# Fitting a nanobody to a CH-like domain-containing protein

A phenylalanine on a loop, flanked by glutamates, marks this site on the CH-like domain-containing protein of *Apatococcus fuscideae*. Nearby lie helical glutamines and an arginine-bearing loop.

Target sequence: MVQATESAGDIFGYSPPEVASLPNRDTLKWVQGLDLPVALRNPRRDVSNGLLVAGIFFRYFPEDVILTAFPNGTSAKCKQENWRLLKRISAKREIFFEDEIIKKIMQGEPGAATALLEGLHQQLGSRRQRH

Starting nanobody: QVQLQESGGGLVQSGGSLRLSCAASRNISSLNFMGWYRQAPGNQRELVASIFKNWPPFYVDSVKGRFTISRDIAENTVYLQMNSLNPEDTAVYYCKGRDDNRDNEVSYWGKGTQVTVSS

Folding the sequences together gives this model.
Amino acid sequence: MVQATESAGDIFGYSPPEVASLPNRDTLKWVQGLDLPVALRNPRRDVSNGLLVAGIFFRYFPEDVILTAFPNGTSAKCKQENWRLLKRISAKREIFFEDEIIKKIMQGEPGAATALLEGLHQQLGSRRQRH
Amino acid sequence: QVQLQESGGGLVQSGGSLRLSCAASRNISSLNFMGWYRQAPGNQRELVASIFKNWPPFYVDSVKGRFTISRDIAENTVYLQMNSLNPEDTAVYYCKGRDDNRDNEVSYWGKGTQVTVSS
């Protein structure tokens, strides 16, 4: 397994993201190759409201995803509604992940977003993308 | 082509156990996804449990802690151990396999096996 090893240099008063919080190299390349409208720079922050995952699902199942239905908000209500829609799409397309990991992602728990992205890569990487 | 055949269903009392088997006609290690679905009368077919590659099994909430999915690569068989059964588990249980070839994704279904849980 290739592990992503990217960190910002220490600046006094800043703590860079931990290396273990980034997805492995192959998963990072996979996400970058999807050419998503939202850049993946900090998985904890960038995955939290579900919009990035909606972009991933749009690349694989565009008929199931209306991107404008996924507001880029940070409220608990916004996150909950986005993830509710994503769970419905994921069930239809047989992409499975635990409700507990979703709760952790919305709460910003370290490592949860990365684990989800690696799981999505495993479940989607061999499936057909729309171009 | 892969043929899937379920067995092990039957009638069982509430609180009882059953073990379902799904025998595959060829090497199941070539299938990325293997899963058990069930369908009760008047309902849509729903996922129960699945295995994807070497990842930990996935279970729907209604069966967590009671059901265990496993596979035996040498025997080309997937199992569903069902414990603490209750009448709401009554359904036809189906085995599914999916081959995720980028251009040729194919799903295979078994014929189903009836599970009936009496009160």

All structures and binding changes here come from calculation, not experiment. Residues are numbered sequentially along each chain, not by an antibody scheme.

At the start, binder F33, L47 and F58 surround target F96, while binder Y37, K96 and R98 meet target E94. In CDR2, F52 and W55 rest on the target helix around Q122, and CDR3 reaches target S126 and R127. Each mutant is built from and compared with the current lead, initially this design.

## R98E/R102S

What happens when two CDR3 arginines are replaced? Predicted binding is sharply reduced. Binder R98 forms a salt bridge with target E94, despite sitting near target R127, and binder R102 hydrogen-bonds to the target's G125 backbone. The mutant cannot be placed reliably. Glutamate may repel E94, but neither swap is tested alone.

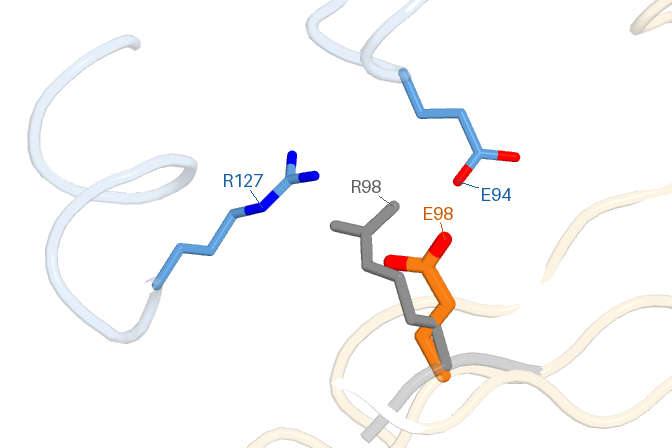
R98E is overlaid on the earlier pose near target E94 and R127, with the old side chain gray, the new one orange and target residues blue. Each close-up shows one of several predicted models, with close polar atoms joined by dashes; the text follows the consensus of the predictions, so the two can differ.

## K96A/E105D

How does trimming two charged CDR3 side chains play out? It greatly reduces predicted binding. In the current lead, K96 pairs with target E94 and E105 with target R127. Alanine has no charge and aspartate has less reach, so both bridges may suffer, though no dependable structure confirms this.

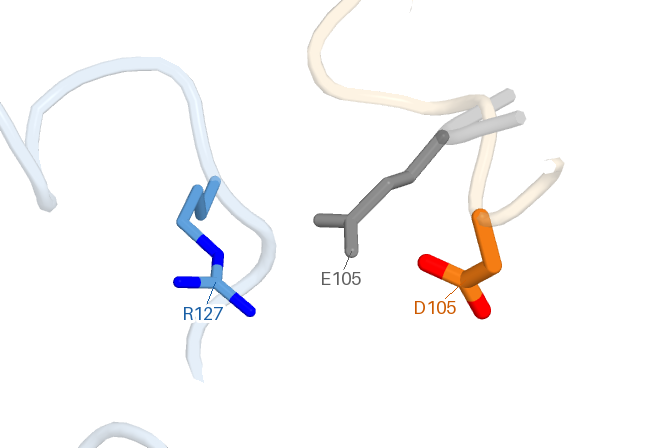
E105D is superimposed on the earlier pose beside target R127.

## F33N/K96R

What if K96 stays positive while a CDR1 ring gives way to an amide? Predicted binding is much reduced, and the docking is uncertain. Asparagine probably cannot reproduce binder F33's packing against target F96. Arginine could also fit target E94 less well than lysine does.

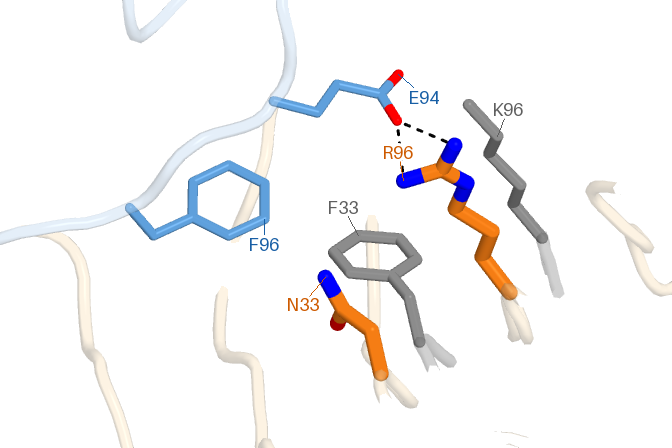
F33N/K96R is shown with target E94 and F96.

## K53L/F58I

How do two aliphatic side chains fare in CDR2? The result is a large reduction in predicted binding, with no trustworthy pose. Binder K53 only grazes target Q122, whereas F58 lies across target F96, F97 and E98. Losing that broad ring is the likelier cause, though the pair cannot prove it.

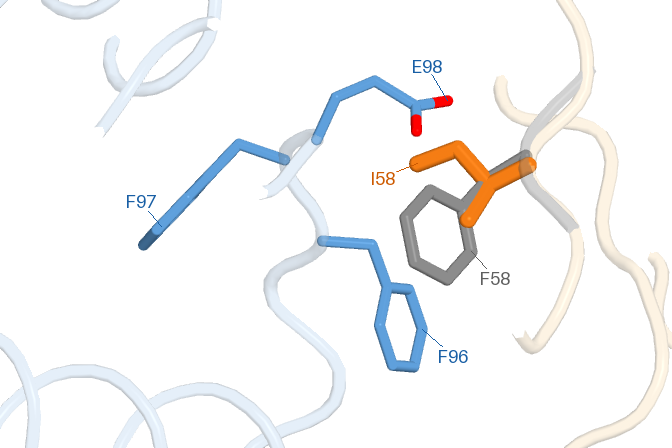
F58I is laid onto the earlier pose with target F96, F97 and E98.

## E105Y

What does tyrosine do at this CDR3 position? Predicted binding is strongly reduced. The new arrangement is unresolved, but a neutral ring cannot keep binder E105's salt bridge with target R127, which suggests that the charge matters.

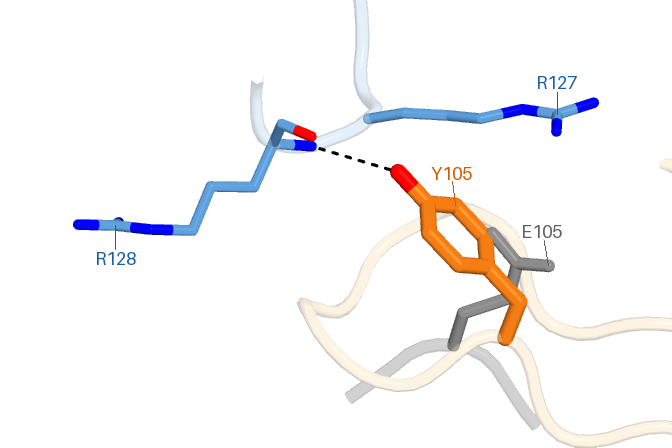
E105Y appears with target R127 and R128.

## Y59T

What follows when a CDR2 tyrosine becomes threonine? Predicted binding is improved, and this mutant becomes the current lead. Neither side chain touches the target steadily. Elsewhere, binder W55 gains packing on target Q123 and binder R98 on target R127, while binder F58 leaves target F97 and binder K64 loses its bridge to target E98. The effect seems indirect, and these contacts do not clearly explain it.

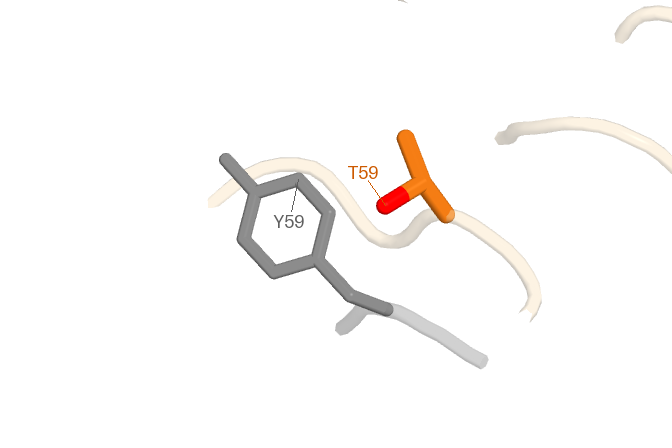
Y59T is shown with no target residue near enough to draw.

## D100E/R102Y

How does CDR3 respond to a longer acid and a new ring? Predicted binding is heavily reduced. Binder D100 rests against target S126 and R127, and binder R102 hydrogen-bonds to the target backbone at G125 and S126. Either swap might disturb this fit, but the mutant's contacts cannot be read with confidence.

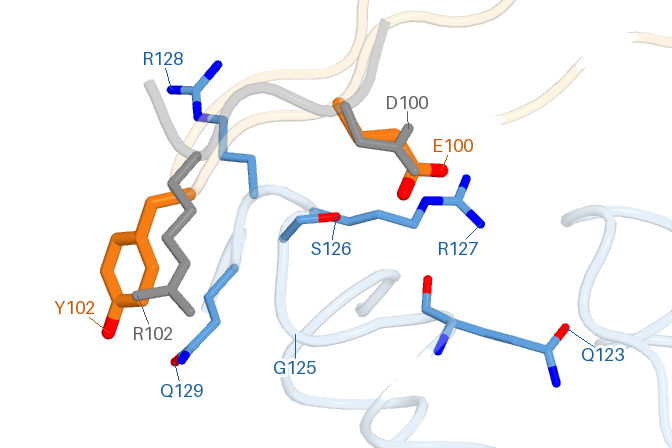
D100E/R102Y is overlaid on the earlier pose beside target Q123 and G125 through Q129.

## F52N/W55V

What comes of exchanging two CDR2 aromatics for smaller residues? Predicted binding is greatly improved, and both swaps join the current lead. The old rings together cover target G119, Q122 and Q123. Now binder N52 just brushes Q123, and V55 sits against Q122.

Binder N54 gains packing and a hydrogen bond with target Q122, and binder N32 bonds to target S126, although binder R102 loses its bonds to the target backbone. Less bulk may let polar neighbors approach this polar surface, but the credit belongs to the pair.

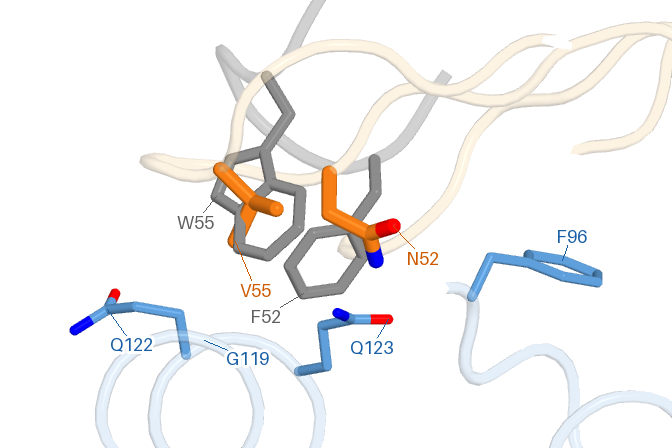
F52N/W55V is shown with target F96, G119, Q122 and Q123.

## N52Q

Does one extra methylene matter? Yes, predicted binding is sharply reduced. Binder N52 makes only glancing contact with target Q123, and the glutamine mutant has no reliable placement. Size alone is a doubtful explanation, since the larger phenylalanine fits here in earlier designs. The amide's position may matter more.

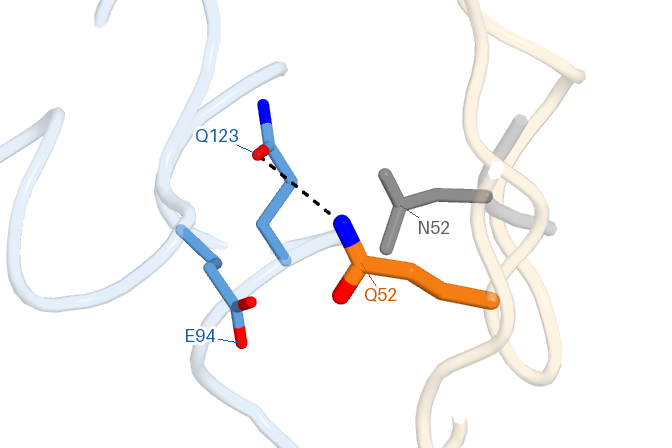
N52Q appears with target E94 and Q123.

## D99R/D100E

What if neighboring CDR3 aspartates become arginine and glutamate? This improves predicted binding, and both swaps are carried forward. Binder E100 trades aspartate's contacts with target S126 for a salt bridge to target R127, plausibly through its longer reach. Binder R102 also gains a backbone hydrogen bond with target R128.

Binder position 99 has no steady contact before or after, but may contribute indirectly. D100E is evidently acceptable here, which casts suspicion on R102Y in the earlier pair, although the backgrounds differ.

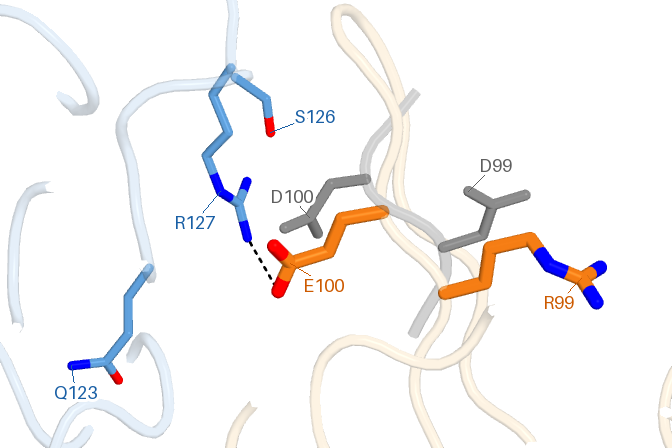
D99R/D100E is shown with target Q123, S126 and R127.

## S50R

How does arginine fare in place of a CDR2 serine? Predicted binding is reduced by a wide margin. Binder S50 tucks against target F96. No credible pose emerges for arginine, whose bulk and charge probably suit that aromatic patch poorly.

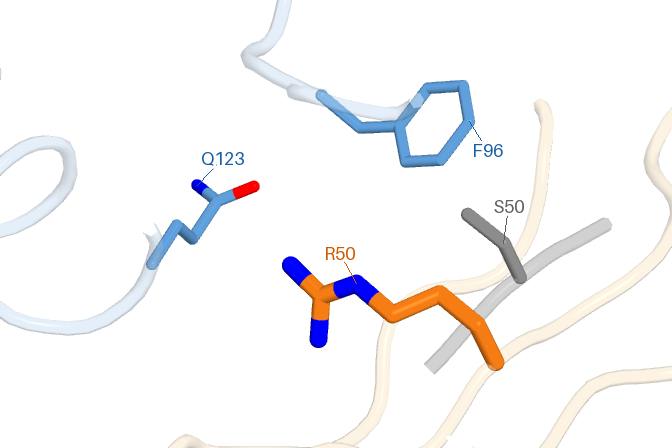
S50R appears with target F96 and Q123.

## N54Q/P57M

What do a longer amide and a methionine bring to CDR2? They greatly reduce predicted binding. Binder P57 only skims target E98, while M57 packs against target Q123, but binder Q54 loses asparagine's hold on target Q122. Binder F33 and S50 also leave target F96, and binder V55 leaves Q123. New hydrogen bonds to target S126 apparently do not compensate.

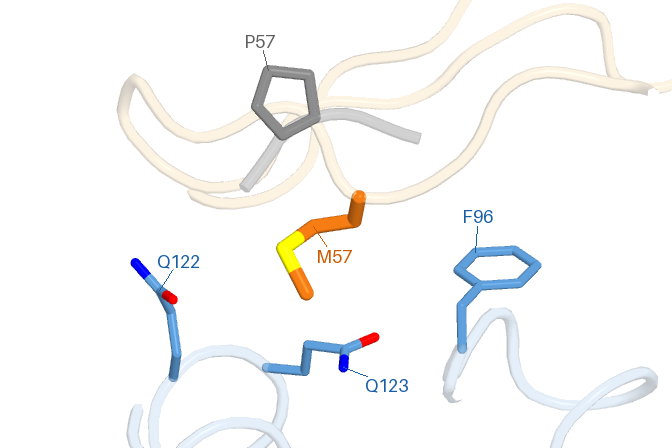
P57M is shown with target F96, Q122 and Q123, with the old binder laid onto the new pose.

## F58K

What happens with lysine at this CDR2 position? Predicted binding is strongly reduced. Binder F58 contacts target F96 and E98, while lysine keeps only F96 and forms no salt bridge with the glutamate. Binder N52 and N54 lose their helix contacts too, suggesting that the ring helps seat the whole loop.

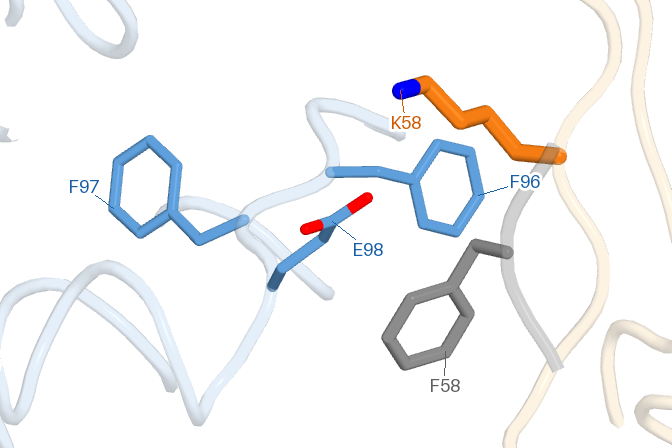
F58K appears with target F96, F97 and E98.

## V55N

How does asparagine compare with valine here? Predicted binding is much reduced, with no well-defined complex. Binder V55 leans on target Q123. Both valine and the earlier tryptophan offer the helix nonpolar surface, which asparagine may be unable to supply.

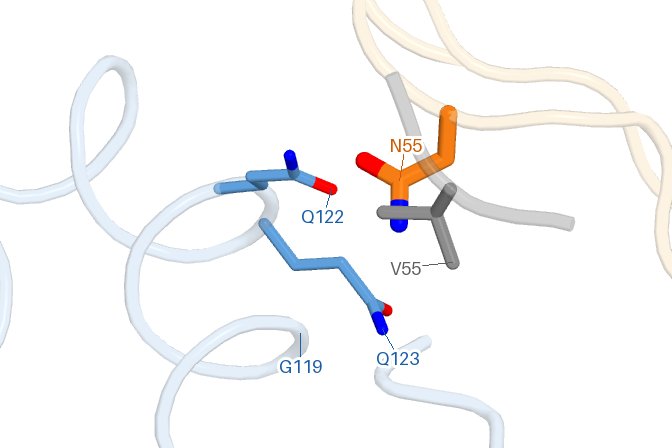
V55N is shown with target G119, Q122 and Q123.

## F33I/P57R

What results from isoleucine in CDR1 and arginine in CDR2? A large reduction in predicted binding follows. Binder F33 packs against target E94 and F96, while binder P57 scarcely reaches target E98. The mutant's position is uncertain, and losing either the flat ring or proline's rigidity could be responsible.

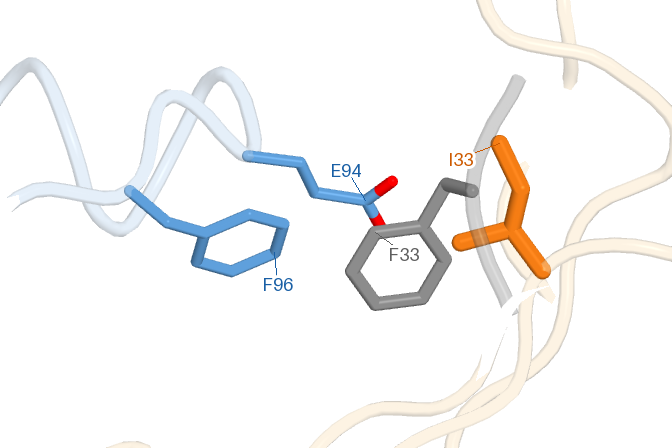
F33I appears with target E94 and F96.

## F52N/W55V/Y59T/D99R/D100E

The best design overall carries these five swaps. Its predicted binding is greatly improved over the start, and its interface is modelled with confidence.

Final nanobody: QVQLQESGGGLVQSGGSLRLSCAASRNISSLNFMGWYRQAPGNQRELVASINKNVPPFTVDSVKGRFTISRDIAENTVYLQMNSLNPEDTAVYYCKGRRENRDNEVSYWGKGTQVTVSS

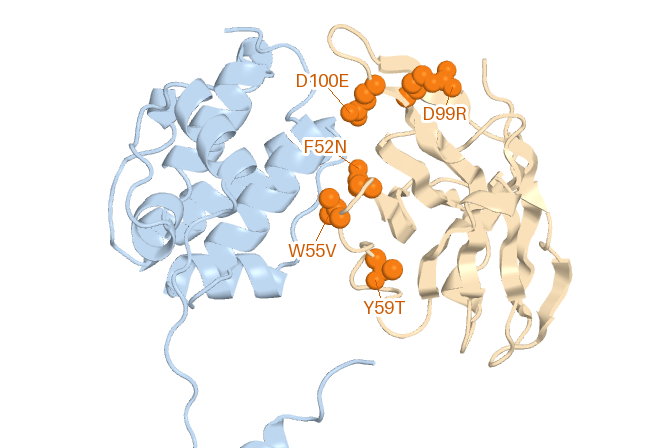
The whole final complex shows the target in pale blue and the binder in pale orange, with side chains that differ from the start as orange spheres.

## What this target wants from a binder

Around target F96, the predictions favor aromatic rings at binder positions 33 and 58, with L47 alongside and a small residue at 50. They also favor complementary charges: binder K96 and R98, supported by Y37, at target E94; binder E100 and E105 at target R127; and binder D103 at target R128, whose backbone pairs with that of binder R102.

Against target Q122 and Q123, they favor a compact CDR2, with asparagines at 52 and 54 and a small nonpolar residue at 55. Single swaps give the clearest warnings: in the binder, avoid arginine at 50, glutamine at 52, asparagine at 55, lysine at 58 and tyrosine at 105. Threonine at 59 is favored without steady contact of its own. The other preferences rest on paired swaps or modelled contacts and are less certain.